Mutating an antibody Fv against the RNA-binding protein KhpA

The surface of KhpA that this antibody covers runs from a helix near the amino terminus onto a neighbouring strand and out to the carboxyl-terminal phenylalanine. It mixes acidic, basic and nonpolar side chains. The target comes from the Terrabacteria group, and the sequence may represent a single domain.

Target: MEITEFATYLIQNIVKNPDLVRVRSFSGDEDATVLEILVSNDDMGAVIGKGGKNAKALRTIILAYAYVNQIKNVKINIDSF

Starting Fv: VH: EVKLLESGPGLVAPSESLSITCTISGFSLIFSSISWIRQPPGKGLEWLGVINPFGRTNFNSLFKSRLSITRDNSKSQVFLEMDSLQTDDTAMYYCAKKGGAVPFKYWGQGTSVTVSS VL: EIVMTQSPKFMSTSIGDRVNITCKATQNVSILLTWYQQKPGQSPQALIFLIKYRATGVPARFTGSGSGTDFTLTINNVKSEDLADYFCLQDLSKPKTFGSGTKLEIK

Computed backbone of the complex, before any changes:
Amino acid sequence: MEITEFATYLIQNIVKNPDLVRVRSFSGDEDATVLEILVSNDDMGAVIGKGGKNAKALRTIILAYAYVNQIKNVKINIDSF
Amino acid sequence: EVKLLESGPGLVAPSESLSITCTISGFSLIFSSISWIRQPPGKGLEWLGVINPFGRTNFNSLFKSRLSITRDNSKSQVFLEMDSLQTDDTAMYYCAKKGGAVPFKYWGQGTSVTVSS
Amino acid sequence: EIVMTQSPKFMSTSIGDRVNITCKATQNVSILLTWYQQKPGQSPQALIFLIKYRATGVPARFTGSGSGTDFTLTINNVKSEDLADYFCLQDLSKPKTFGSGTKLEIK
Repeated sequence: MEITEFATYLIQNIVKNPDLVRVRSFSGDEDATVLEILVSNDDMGAVIGKGGKNAKALRTIILAYAYVNQIKNVKINIDSF
Repeated sequence: EVKLLESGPGLVAPSESLSITCTISGFSLIFSSISWIRQPPGKGLEWLGVINPFGRTNFNSLFKSRLSITRDNSKSQVFLEMDSLQTDDTAMYYCAKKGGAVPFKYWGQGTSVTVSS
Repeated sequence: EIVMTQSPKFMSTSIGDRVNITCKATQNVSILLTWYQQKPGQSPQALIFLIKYRATGVPARFTGSGSGTDFTLTINNVKSEDLADYFCLQDLSKPKTFGSGTKLEIK
């Protein structure tokens, strides 16, 4: 399963608007793989969580998935639209 | 390689029901949302509805009373049922899958349905 | 429902020309705007997503622009293989709605 599909599925489980989750990947500086995660503005609170703890957990899980699939140097950006 | 293939009856009599199967390969259906989209001859595309990985459905309100979408993950299949067909339901019927940030990235080849007496 | 109106409905053009196809939404669709190409006898294929990003394998001569309610697909240096129908899609609000379509013909 592609990392963008994995991240999409993961975030869809915690948001109110799963159909509005968008994840794209692109090459960043220094051969980084950048994952841009976009959610509805109404869902930013759920994705970030109190004190940022949900965002931290999401990043940890996605980075673990990247490690297992040998995708190195992953950066994760979470934004709304 | 992600592939979707629609299989349907071809010809349906008015007032009868339509049943179309979307067979999926090259990805896990368990984690996927599958949409149904149709295209009447010479016309634009109409979104019919979606089934998400959790089995929840959303339908276009214009068709909601006549539609059912179900999935069988073990067979890698998604099913469209439509009741009470009329001649203006004649169309090419597609299943489609989201990919990354593209809402309908992968499309089947479509199956033609003609509603005629 | 959000209605997506495309213009022109039909366009006849020459190889090498620059073509603009517009899509106007009755309500703001944010960035959730996708362009599709449908060649004769084929299924639709994604060209541009999130207003401006090219799908994999799409030539750089296809570009997307706009915001909110007004969007443009531009085809630079039109080629014979660009003969197709073109559709925009909004997927912010249900029902997801496609544009009325633009048929591009090559002289």

All structures and effects on binding described here are computed, not measured. Residues are numbered sequentially along each chain, without an antibody numbering scheme. Each step mutates the parent, meaning the best design so far, and is judged against it.

The first step is heavy-chain p.Lys98Arg, in CDR-H3. The lysine donates a hydrogen bond to the backbone of target Val21, close to the like charge of target Arg22. The mutation is predicted to weaken binding greatly. No reliable pose emerges, but the broader guanidinium group may fit poorly between that backbone and another arginine. Lys98 stays.

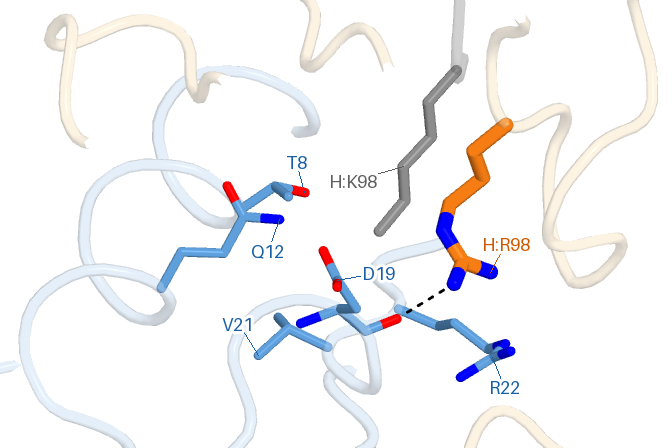
Heavy-chain p.Lys98Arg near target Val21 and Arg22, with the old side chain gray, the new one orange and target residues blue. These views use one predicted model apiece and draw its polar contacts as dashes; the description keeps to bonds found in a majority of the models.

Heavy-chain p.Pro53Leu changes a CDR-H2 residue that rests against Tyr9 of the target helix. The likely result is a large gain in predicted affinity. Leucine reaches both Tyr9 and Gln12, while heavy-chain Phe54 trades target Tyr9 for Pro18 and heavy-chain Lys98 settles against target Arg22. A longer nonpolar side chain apparently covers more of the helix and reseats the loop. This variant becomes the parent.

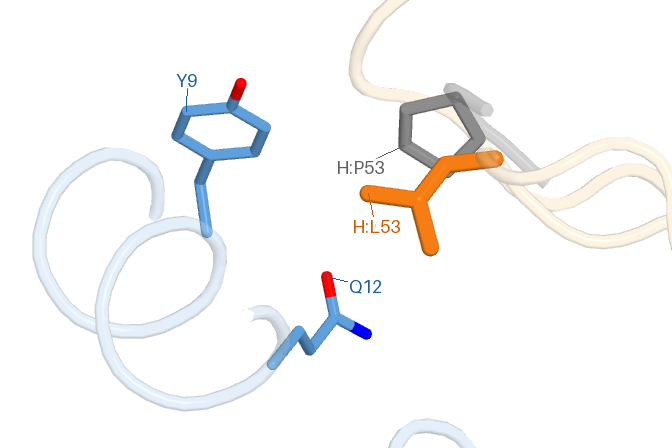
Heavy-chain p.Pro53Leu beside target Tyr9 and Gln12.

Light-chain p.Leu92Trp alters a CDR-L3 leucine that only grazes target Leu20 and Phe81. Next to the parent, the variant is expected to bind far worse. Its placement is uncertain, perhaps because the indole ring needs more room than this margin offers, and it is discarded.

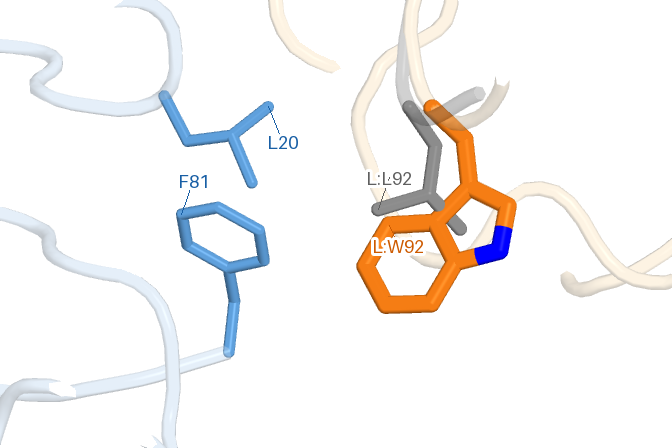
Light-chain p.Leu92Trp, overlaid on the parent pose near target Leu20 and Phe81.

One position earlier, light-chain p.Asp91His replaces an aspartate that forms a salt bridge with target Arg22. The prediction is that binding weakens sharply, and no dependable complex is obtained. Histidine is bulkier and mostly neutral, so it presumably leaves the arginine without a countercharge. Asp91 is retained.

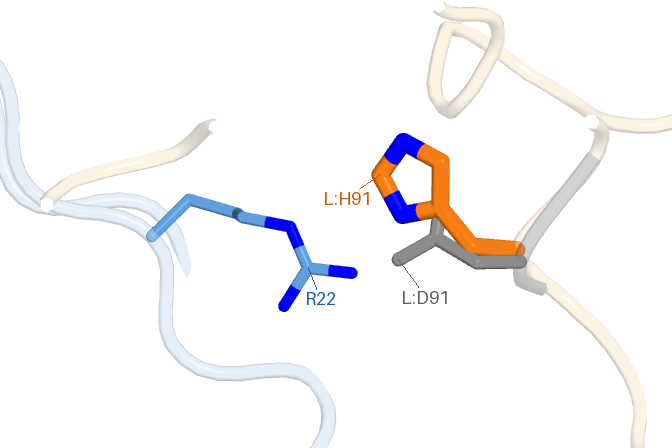
Light-chain p.Asp91His, overlaid on the parent pose at target Arg22.

Heavy-chain p.Leu53Asp returns to the leucine lying on target Tyr9 and Gln12. This mutation greatly weakens modelled binding. The aspartate scarcely reaches Tyr9, the pose shifts, and heavy-chain Phe54 loses target Gln12, Asn13 and Pro18. A short, charged side chain seems unable to supply the packing that supports this loop, so leucine remains.

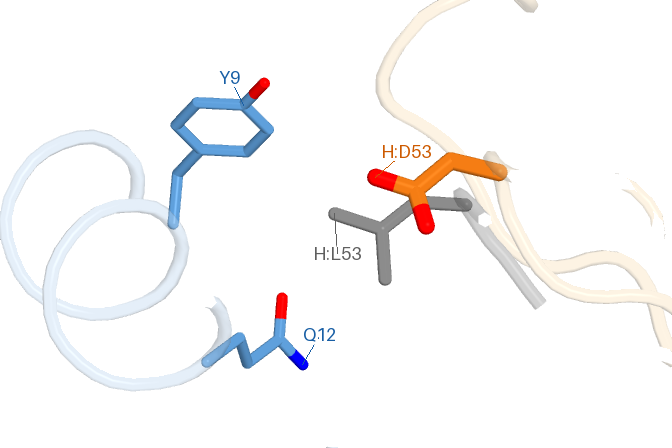
Heavy-chain p.Leu53Asp beside target Tyr9 and Gln12.

The next step combines light-chain p.Ser30Thr and p.Leu50His. In CDR-L1, Ser30 brushes target Phe81; in CDR-L2, Leu50 lies at the fringe of target Arg22, Arg24 and Leu38. The probable outcome is a large loss of predicted affinity, with no trustworthy pose. Such faint contacts do not explain the result, and neither mutation can be singled out. Both are dropped.

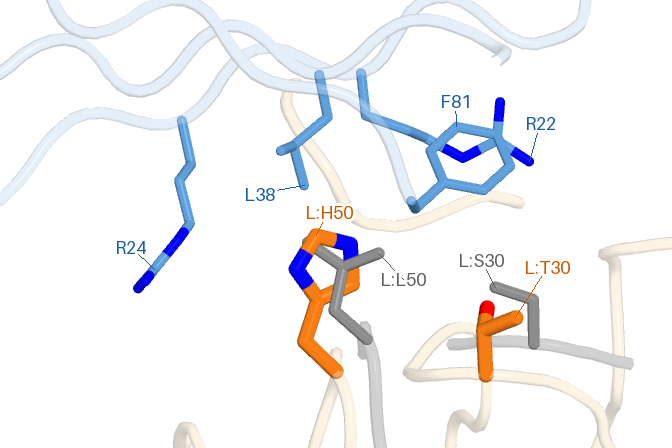
Light-chain p.Ser30Thr and p.Leu50His with target Arg22, Arg24, Leu38 and Phe81.

Heavy-chain p.Phe27Lys exchanges a CDR-H1 ring that leans on target Glu5. Compared with the parent, the variant is predicted to bind worse. Although lysine could in principle pair with glutamate, it makes no lasting contact with the target. Packing appears to be lost with nothing in return, and Phe27 stays.

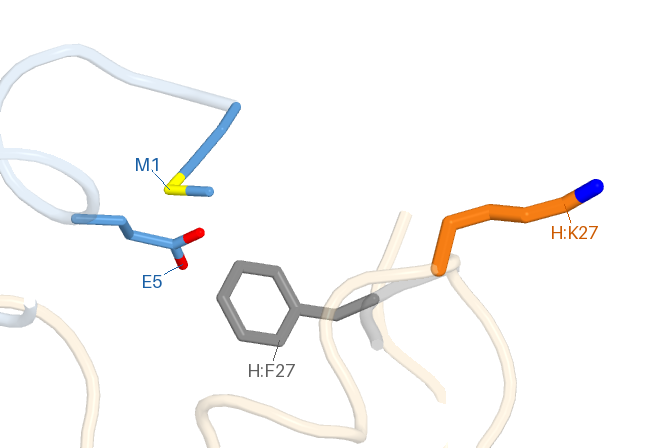
Heavy-chain p.Phe27Lys near target Met1 and Glu5.

In the same loop, heavy-chain p.Phe31Leu replaces the ring that covers target Met1 and Tyr9. The calculation suggests much weaker binding. Leucine still touches both residues, but heavy-chain Phe54 loses target Gln12. The contacts explain little here, although a flat aromatic face may suit Met1 and Tyr9 better than a smaller, branched group. The parent is unchanged.

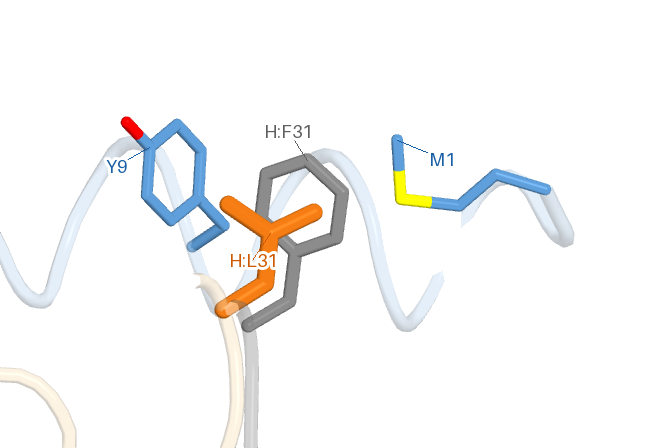
Heavy-chain p.Phe31Leu against target Met1 and Tyr9.

Light-chain p.Leu32Phe makes the reverse exchange in CDR-L1, where leucine sits against target Arg22 and Phe81. The mutation is expected to weaken binding greatly. Phenylalanine keeps those partners and adds target Leu20, but the pose moves: heavy-chain Leu53 and Phe54 leave target Gln12, and heavy-chain Lys98 leaves Arg22. The ring probably acts as a wedge, gaining local contact at the expense of the wider fit. Leu32 is kept.

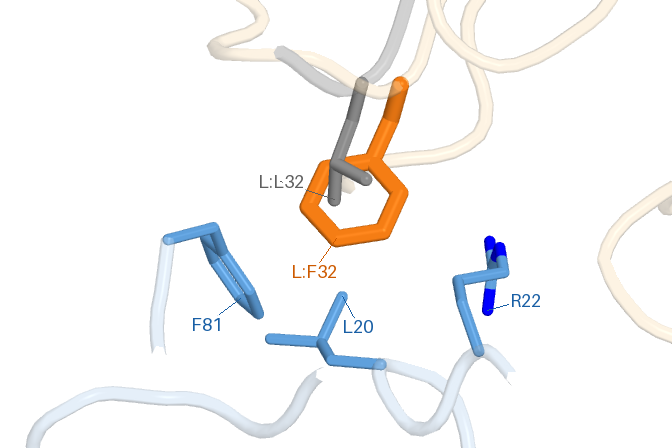
Light-chain p.Leu32Phe among target Leu20, Arg22 and Phe81.

Heavy-chain p.Gly100Asp adds a side chain to a CDR-H3 residue whose backbone hydrogen-bonds to target Glu5. A large loss of affinity is the likely prediction. The aspartate bonds to target Thr4 instead, while heavy-chain Leu53 loses target Gln12 and heavy-chain Lys98 loses target Arg22. A negative charge so near Glu5 is plausibly unfavorable, and the mutation is set aside.

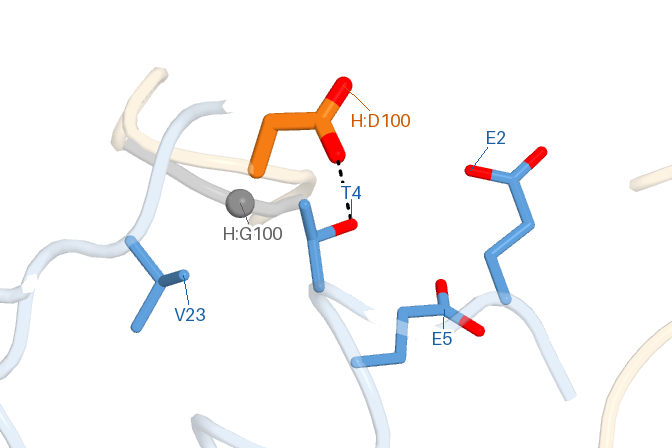
Heavy-chain p.Gly100Asp near target Glu2, Thr4, Glu5 and Val23.

Heavy-chain p.Leu53Pro and p.Gly100Asp are then made together, changing the residue on target Tyr9 and Gln12 and the one bonded to target Glu5. Relative to the parent, modelled binding is far worse. Proline reaches only Tyr9, heavy-chain Phe54 moves back from target Pro18 to Tyr9, and heavy-chain Lys98 parts from target Arg22. The aspartate again bonds to target Thr4. Each residue has already fared poorly against its counterpart in the parent, so both probably contribute. Neither is adopted.

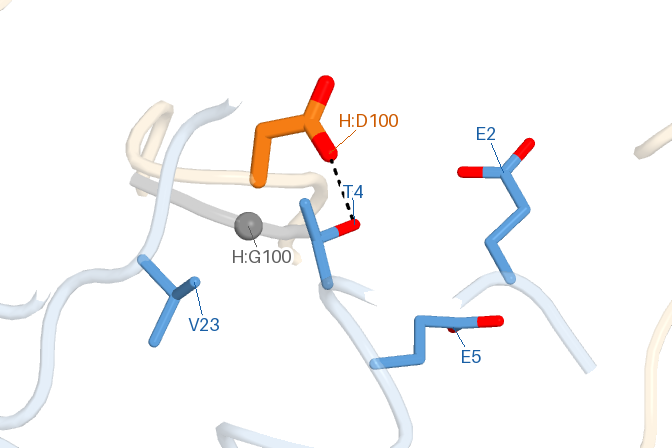
Heavy-chain p.Gly100Asp in the double variant, with target Glu2, Thr4, Glu5 and Val23.

Another step pairs heavy-chain p.Gly100Pro with p.Val102Ile. Gly100 has its backbone bond to target Glu5, whereas Val102 makes no persistent target contact. The prediction is that the pair strengthens binding. Proline nestles against target Thr4, Glu5 and Val23 and takes over the backbone-to-backbone hydrogen bond with Val23 from heavy-chain Ala101. Heavy-chain Lys98 and Ala101 stop packing on target Arg22, and Lys98 now meets target Asp19. The compact ring may fill this spot and stiffen the loop. Ile102 stays clear of the target but could also shape the loop, so the credit cannot be divided. Both mutations enter the parent.

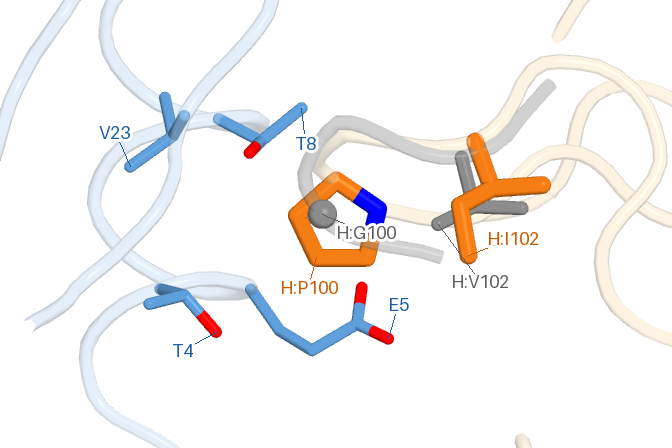
Heavy-chain p.Gly100Pro and p.Val102Ile with target Thr4, Glu5, Thr8 and Val23.

Heavy-chain p.Pro100Leu is combined with light-chain p.Tyr53Ala. The proline holds target Thr4, Glu5 and Val23, and the CDR-L2 tyrosine both lies against and hydrogen-bonds to target Arg24. Together the mutations greatly weaken predicted binding, leaving no convincing pose. Leucine lacks the constraint of the proline ring, and alanine cannot reproduce the hold on Arg24; either could be responsible. The parent stands.

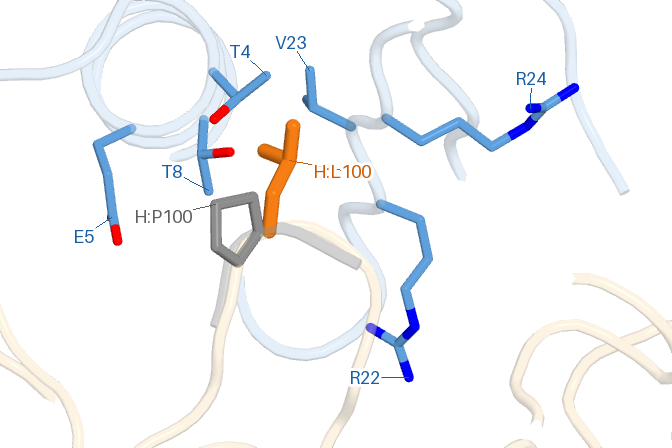
Heavy-chain p.Pro100Leu, overlaid on the parent pose near target Thr4, Glu5 and Val23.

Heavy-chain p.Pro100Asp changes only the proline, with its packing on target Thr4, Glu5 and Val23 and its backbone bond to Val23. The expected result is a large loss in affinity. Aspartate makes only glancing contact with Thr4 and Val23, and heavy-chain Phe27 loses Glu5. As before, a carboxylate seems ill suited to this partly nonpolar, partly acidic site. Pro100 remains.

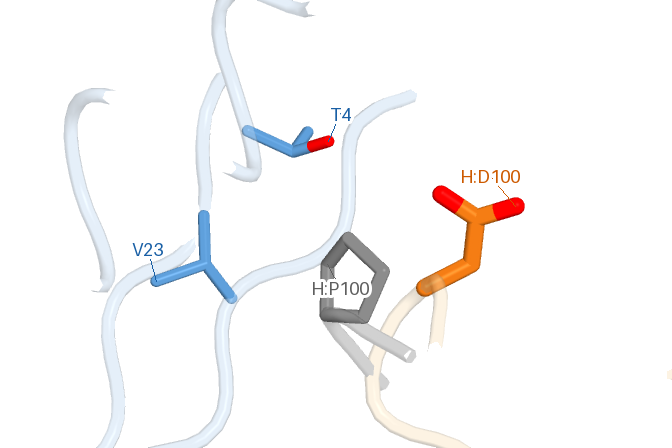
Heavy-chain p.Pro100Asp near target Thr4 and Val23, with the parent overlaid on the new pose.

Heavy-chain p.Asn52Lys alters a CDR-H2 residue just within reach of target Pro18 and Asp19. Beside the parent, the variant is computed to bind far worse. The new lysine forms a salt bridge with Asp19, as does light-chain Lys94, and light-chain Leu92 gains target Leu20. However, heavy-chain Leu53 and Phe54 lose target Gln12, and Phe54 also loses Pro18. The ion pairs apparently fail to repay the disturbed packing, and Asn52 is kept.

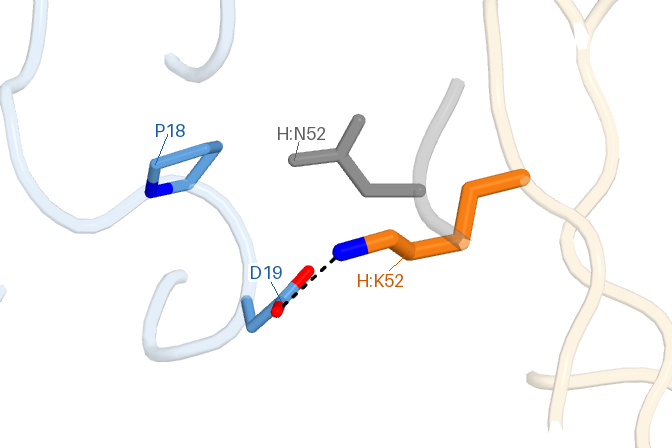
Heavy-chain p.Asn52Lys beside target Pro18 and Asp19.

Heavy-chain p.Ala101Pro is made together with light-chain p.Leu32Asn. The alanine skims target Arg22, Val23 and Arg24, while the leucine packs against target Arg22 and Phe81. The modelling suggests much weaker binding and yields no reliable pose. A second consecutive proline may distort CDR-H3, or the polar asparagine may serve Phe81 poorly; the two effects cannot be separated. Neither mutation is carried forward.

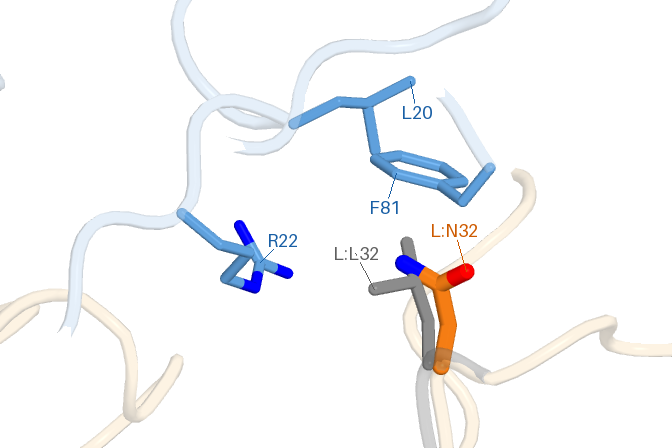
Light-chain p.Leu32Asn, overlaid on the parent pose near target Leu20, Arg22 and Phe81.

The best design overall therefore carries heavy-chain p.Pro53Leu, p.Gly100Pro and p.Val102Ile, with the light chain unchanged. Its interface is modelled with confidence, and it is predicted to bind far better than the starting Fv.

Final Fv: VH: EVKLLESGPGLVAPSESLSITCTISGFSLIFSSISWIRQPPGKGLEWLGVINLFGRTNFNSLFKSRLSITRDNSKSQVFLEMDSLQTDDTAMYYCAKKGPAIPFKYWGQGTSVTVSS VL: EIVMTQSPKFMSTSIGDRVNITCKATQNVSILLTWYQQKPGQSPQALIFLIKYRATGVPARFTGSGSGTDFTLTINNVKSEDLADYFCLQDLSKPKTFGSGTKLEIK

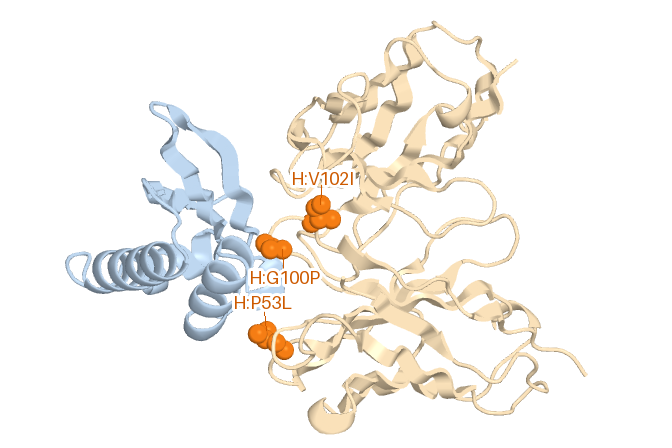
The final complex, with the target pale blue, the binder pale orange and the side chains that differ from the start shown as orange spheres.

On this target, the predictions favor nonpolar cover along the helix: aromatic rings at heavy-chain 27 and 31 over target Glu5, Met1 and Tyr9, leucine at heavy-chain 53 over Tyr9 and Gln12, and heavy-chain Phe54 over Gln12, Asn13 and Pro18. Between helix and strand, they favor a compact, uncharged residue at heavy-chain 100, with proline, tested alongside Ile102, faring best. Heavy-chain Lys97 and Ser33, neither of them varied, pair with target Glu5 and Asp19, and lysine suits heavy-chain 98 at the target Val21 backbone.

In the light chain, the favored design answers target Arg22 with a carboxylate at 91, meets Arg24 with Tyr53 and framework Phe49, and covers Phe81 with the moderately sized aliphatic residues Ile31 and Leu32. The predictions disfavor aspartate at heavy-chain 53 or 100, lysine at heavy-chain 27 or 52, and extra bulk at heavy-chain 98 or light-chain 32 and 92. A new contact appears to be of little value when it costs the packing of CDR-H2 around target Gln12.